Designing a minibinder against a family 2 glycosyl transferase

The target is a family 2 glycosyl transferase from Pseudomonadota, or possibly one domain of it.

Target sequence: MAEVLVAGVYVANRPNTAAHVIHELASSRTHWVQQRWIGLAPDGIGSFDLPCTARVVTRPQPKFLLLDEVTQDAGRFDWILLCDDDVEFAPGFLDEFIHWVQRCDFALAQPARTSDSYIDHPIVQCLGGVSARRTRFVEIGPVVCIRRDAVPLLMPFGPKAGMGWGLDFIWPALLEQAGLRAGIIDAAPMAHRMRPAARSYDSSGANAVMADLLALSPHLSRDEAFLVLEAYT

Starting binder: GMKRIISSDEIPKFILDLKREYIGDDRESKEGKLLMKFFTALNIALILGGNKEAIDFVIDKFEEYKSAGYDASDYEKFLELVR

All structures and binding changes here are computed predictions, not measurements.

1. Do S7V, K37R and F57K together move predicted binding up, move it down or leave it flat? Result: Down, sharply. The binder's loop residue Ser7 hydrogen-bonds to the backbone of target Leu229, and Phe57 in helix 3 rests on target Leu127. Neither replacement holds a contact, while Arg37 in helix 2 still meets target Pro122. Losing a hydroxyl and putting a charge beside a leucine are both plausible costs. The starting design remains the current lead.

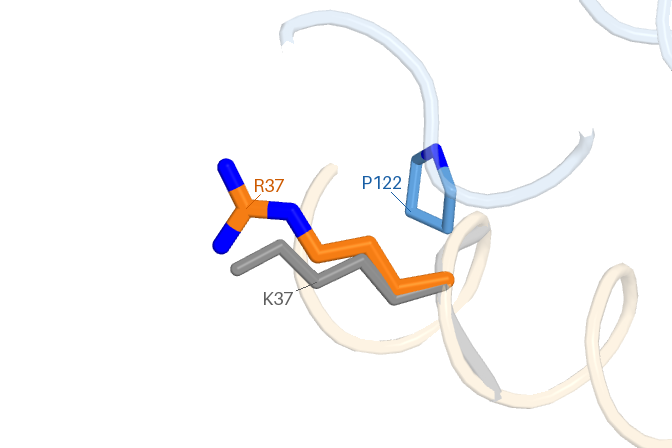
An overlay of K37R near target Pro122, with the old side chain gray, the new one orange and target residues blue. The close-ups each come from a single predicted structure, whose polar contacts are dashed; some don't hold up in repeat predictions, and the text doesn't count them.

2. Do I15M, E28K and N43Y make this a weaker predicted binder? Result: Yes, much weaker. In the current lead, Ile15 in helix 1 lies against target Leu227, loop residue Glu28 grazes target Arg222, and Asn43 in helix 2 hydrogen-bonds to the backbone of target Val228. Tyrosine may be too long to make that bond, but the variant cannot be placed reliably, so the cause is uncertain.

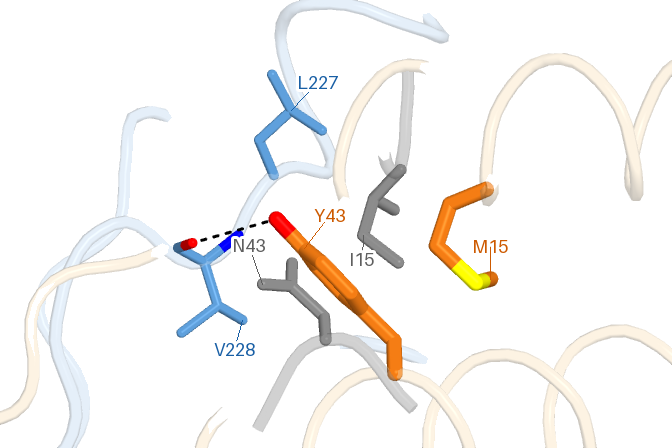
N43Y and I15M beside target Leu227 and Val228.

3. What is the expected binding outcome of T40I relative to the current lead? Result: Likely comparable. Thr40 in binder helix 2 touches target Ile123. Isoleucine keeps that contact and reaches target Pro122, while binder Phe57 picks up target Gly128. A nonpolar side chain seems to suit this patch, yet the extra packing brings no clear gain, and the substitution is not kept.

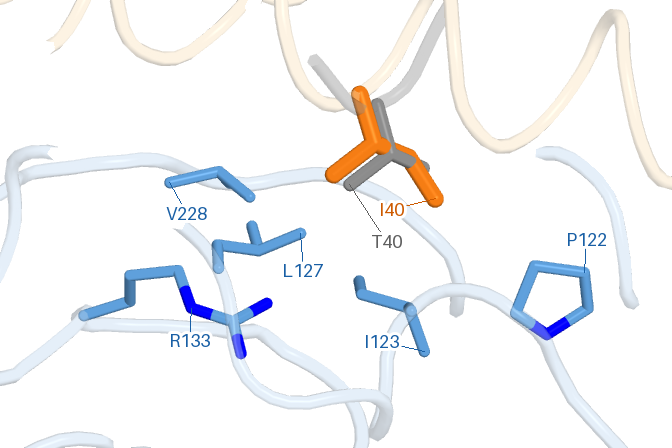
T40I among target Pro122, Ile123 and Leu127.

4. Is the combination of M2L, I44N and L48Y predicted to be affinity-enhancing, affinity-reducing or affinity-neutral? Result: Strongly affinity-reducing. Near the binder's N-terminus, Met2 nestles against target Trp100, Arg103 and Tyr232. In helix 2, Ile44 meets target Leu127, Arg133 and Val228, and Leu48 meets target Ala231. Reshaping these hydrophobic side chains and making one distinctly polar may spoil the fit, though there is no trustworthy complex to show how.

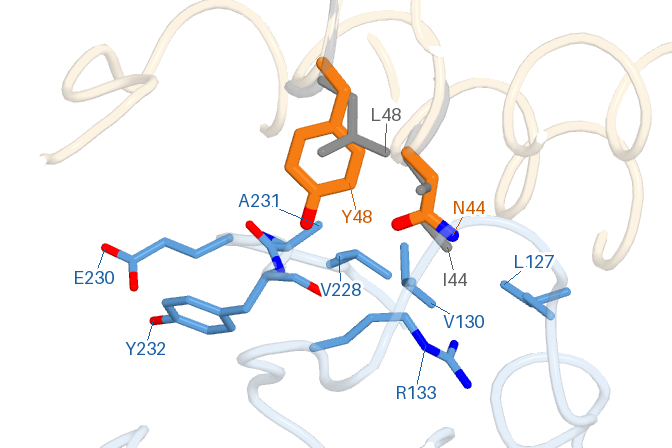
An overlay of L48Y and I44N near target Leu127, Arg133, Val228 and Ala231.

5. Is predicted binding lower or higher after P12Q? Result: Much higher. Pro12 in binder helix 1 sits against target Leu229, whereas glutamine only brushes target residues 227 to 229. The gains appear nearby: binder Ser7 now packs and pairs backbones with target Leu229, and binder Ile6 meets target Glu230. Removing the rigid proline may let this segment settle along the target's strand, outweighing the contacts that binder Met36 and Leu48 lose with target Phe226 and Ala231. This variant becomes the current lead.

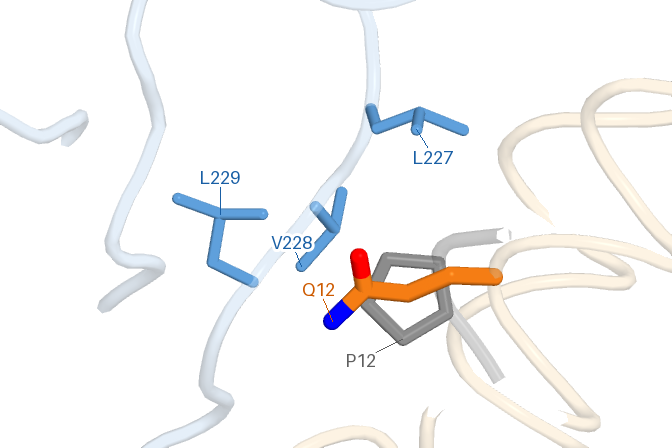
P12Q beside target Leu227, Val228 and Leu229.

6. Up, down or flat: how do L16S, M36L and A54M affect modelled binding? Result: Far down. In binder helix 1, Leu16 leans on target Asp223, while serine only skims target Leu227. Position 36 in helix 2 stays on target Pro122, and Met54 in helix 3, like alanine, hardly reaches the target loop around Gly128. Binder Lys37 and Thr40 let go of target Gln125 and Leu127, although other contacts form. Helix 2 may have shifted, but no single substitution can be blamed.

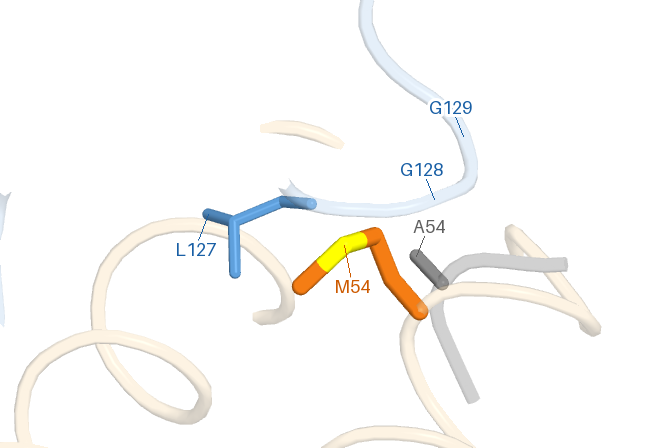
A54M next to target Leu127, Gly128 and Gly129.

7. Are R27V, M36R and L48P expected to weaken binding? Result: Yes, greatly. In the current lead, loop residue Arg27 forms a salt bridge with target Asp223, while Met36 and Leu48 touch target Pro122 and Thr233. The variant has no dependable placement, so any explanation is an inference: valine cannot form the salt bridge, arginine brings charge to a nonpolar contact, and proline may distort helix 2.

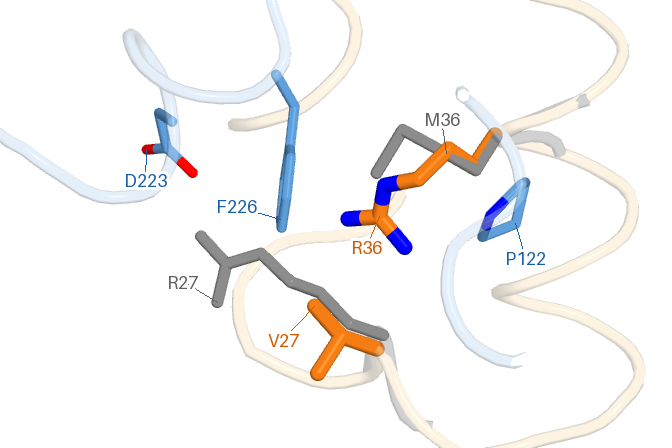
An overlay of M36R and R27V near target Pro122, Asp223 and Phe226.

8. How is M36L alone expected to bind relative to the current lead? Result: Likely about the same. Leucine covers target Pro122 as methionine does, and binder Ile44 loses target Arg133 at no evident cost. This suggests that the drop in trial 6 involves L16S, A54M or the combination. Met36 stays.

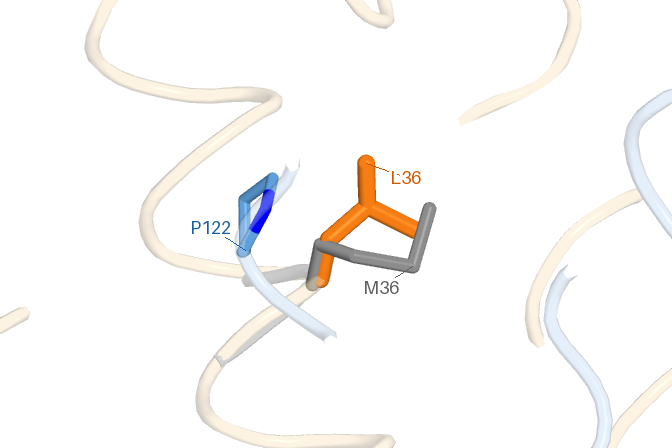
M36L against target Pro122.

9. Are K19Q, T40I and A54I together predicted to enhance affinity, reduce it or leave it alone? Result: Affinity-enhancing. Gln19 in binder helix 1 preserves lysine's hydrogen bond to the backbone of target Phe226. Ile40 lies on target Ile123 and Leu127 as threonine does, and Ile54 remains at the fringe, by target Gly128 and Gly129. Elsewhere, binder Gln12 and Met36 gain packing against target Leu227 and Phe226, while binder Leu16 trades target Asp223 for Glu224 and binder Arg20 loses its salt bridge to Asp223. A subtle reseating may explain the gain, but the contacts single out no substitution. All three enter the current lead.

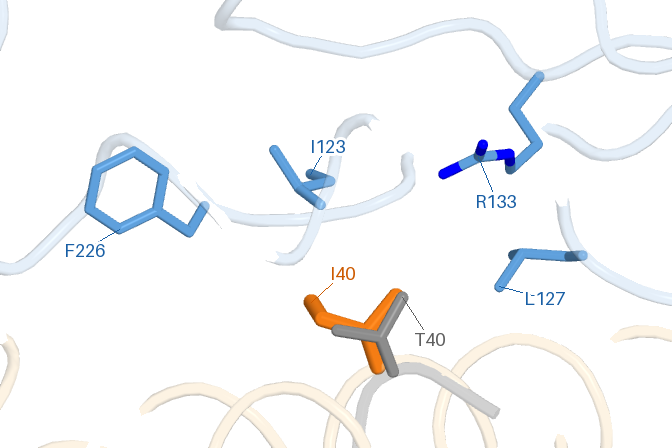
T40I with target Ile123, Leu127, Arg133 and Phe226.

10. Is computed binding lower or higher after N51Y? Result: Lower. Asn51, in the loop between binder helices 2 and 3, just grazes target Gly129, and tyrosine finds no lasting partner. Nearby, binder Glu53 loses its packing on target Gly128 and its hydrogen bond to the Gly129 backbone. Binder Gln12 also leaves target Leu227, though Arg20 regains target Asp223. Asparagine often suits tight turns, so it may help position Glu53. Asn51 stays.

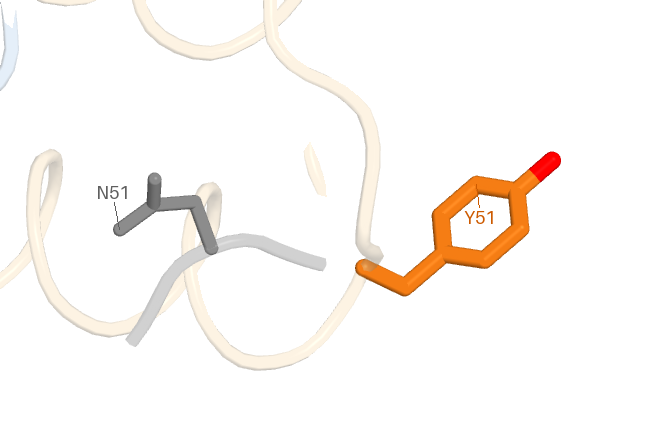
An overlay of N51Y, with no target residue close enough to be drawn.

11. Do G1R, R4W and I5V send predicted binding up or down, or leave it flat? Result: Down. In the binder's strand, Arg4 forms a salt bridge with target Glu230 and lies against Tyr232, despite the like charge of target Arg181 nearby. Binder Ile5 pairs backbones with target Ala231, and Gly1 brushes target Thr233. None of the replacements keeps a stable contact, suggesting that this end of the binder peels away. The current lead stands.

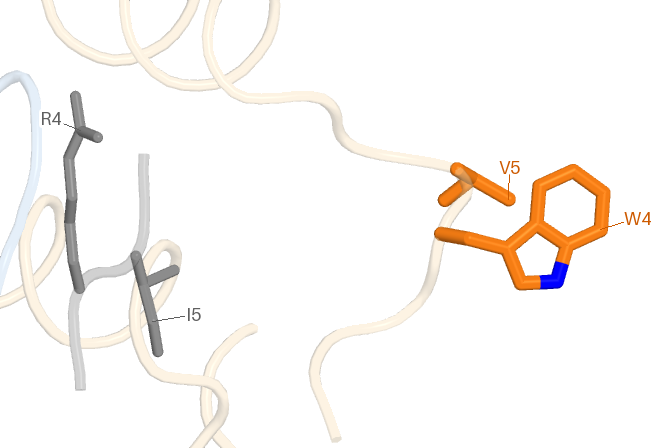
An overlay of R4W and I5V, with no target residue near enough to show.

12. Does K37M make this a weaker binder in the prediction? Result: No, it is essentially unchanged. Binder Lys37 touches target Pro122 and hydrogen-bonds to Gln125, while methionine simply packs against both. Binder Arg20 and Ile40 gain contacts with target Asp223 and Pro122, and binder Gln12 loses target Leu227. The hydrogen bond appears replaceable, but with no gain, Lys37 stays.

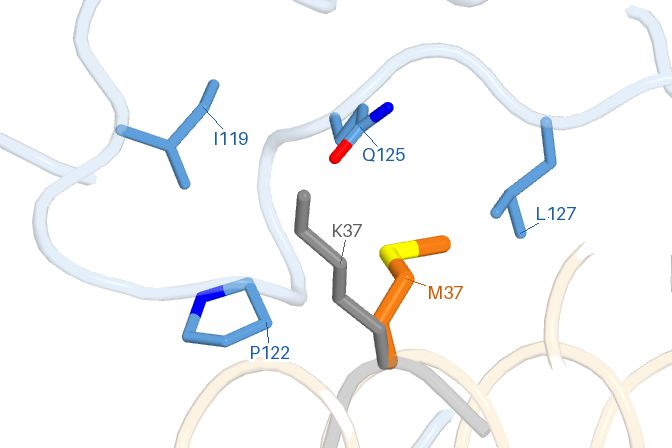
K37M among target Ile119, Pro122, Gln125 and Leu127.

13. What binding outcome is expected from L16F, K37D and I54Y? Result: Likely much impaired relative to the current lead. There, Leu16 fits against target Glu224 and Leu227, Lys37 reaches target Pro122 and Gln125, and Ile54 skims target Gly128 and Gly129. The aromatic rings may crowd their sites, and aspartate lacks the long nonpolar stretch that lysine and methionine share. No convincing complex emerges to test either idea.

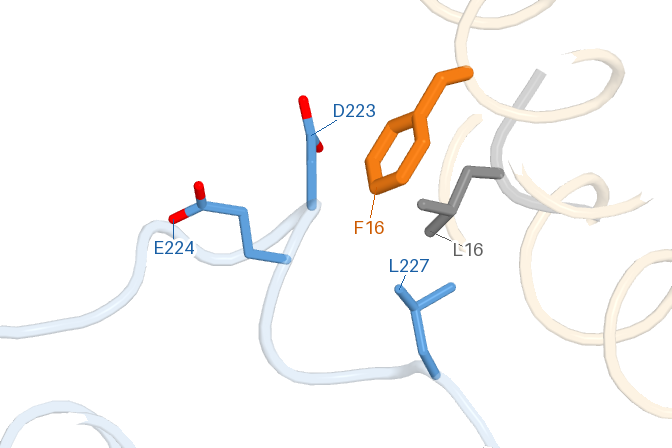
L16F beside target Asp223, Glu224 and Leu227.

14. Is the modelled effect of L16S, I44A and F62Y affinity-enhancing, affinity-reducing or affinity-neutral? Result: Affinity-neutral. Ser16 trades leucine's packing for a hydrogen bond to the backbone of target Asp223. Ala44 gives up target Arg133 and Val228 and scarcely reaches Leu127, while position 62 in helix 3 stays off the interface. Binder Gln12 moves from target Leu227 to Leu229, and binder Ile40 gains target Phe226, perhaps compensating. Neither Leu16 nor Ile44 appears indispensable, so their replacement alone need not explain trials 6 and 4. The variant is not adopted.

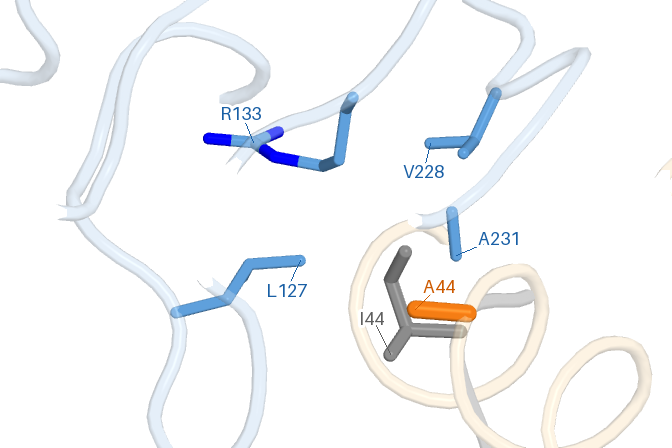
I44A facing target Leu127, Arg133, Val228 and Ala231.

15. Is expected binding lower or higher after Q12M, I40R and F57Y? Result: Much lower. In the current lead, Gln12 touches target Leu227, Ile40 covers target Ile123 and Leu127, and Phe57 meets target Leu127 and Gly128. Arginine would put a long, charged side chain on a nonpolar patch that accepts compact threonine or isoleucine. That is only a plausible cause, since the variant's placement is unreliable and the substitutions come together. None is kept.

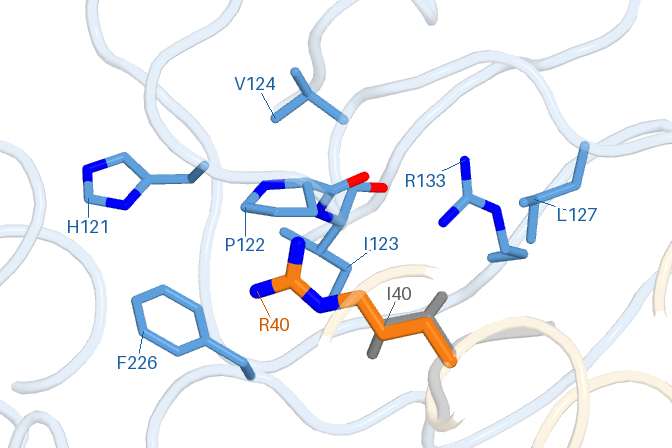
An overlay of I40R near target Pro122, Ile123, Leu127, Arg133 and Phe226.

The best design overall comes from trial 9 and carries P12Q, K19Q, T40I and A54I. It is predicted to bind far better than the start, with a confidently modelled interface.

Final binder: GMKRIISSDEIQKFILDLQREYIGDDRESKEGKLLMKFFIALNIALILGGNKEIIDFVIDKFEEYKSAGYDASDYEKFLELVR

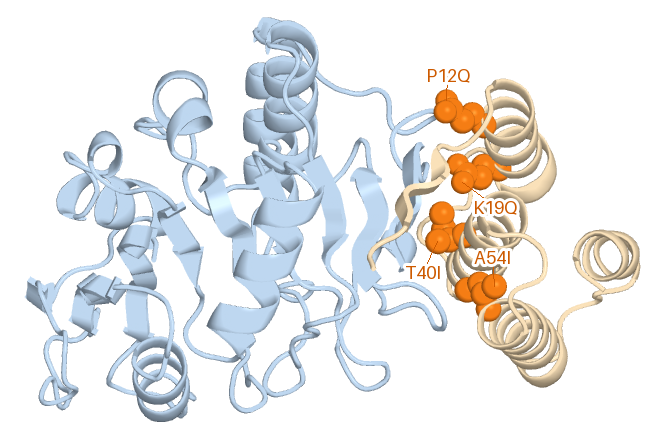
The whole final complex, with the target pale blue, the binder pale orange and the side chains that differ from the start as orange spheres.

The predictions favor a binder that pairs with the target's Leu229 to Thr233 strand. Binder Lys3, Ile5 and Ser7 supply the backbone hydrogen bonds, supported by Arg4 on target Glu230 and Met2 on target Trp100 and Tyr232. Glutamine in place of proline at binder position 12 gives the clearest single gain, apparently by extending this pairing.

They also favor nonpolar cover for target Pro122, Ile123, Leu127, Leu227 and Val228. On the binder, that means methionine or leucine at 36, a long side chain such as lysine or methionine at 37 and a compact branched one at 40, alongside Ile15, Ile47 and Phe57, with Leu48 against the target's strand. Polar Gln19, Asn43 and Glu53 bond to the target's backbone, while positions 16 and 44 can shrink in at least one combination.

The predictions argue against tyrosine in place of binder Asn51. Less certainly, because these substitutions come in groups, they disfavor new positive charges at 36, 40 or 57, aspartate at 37, aromatic rings at 4, 16, 43, 48 or 54, and proline in helix 2.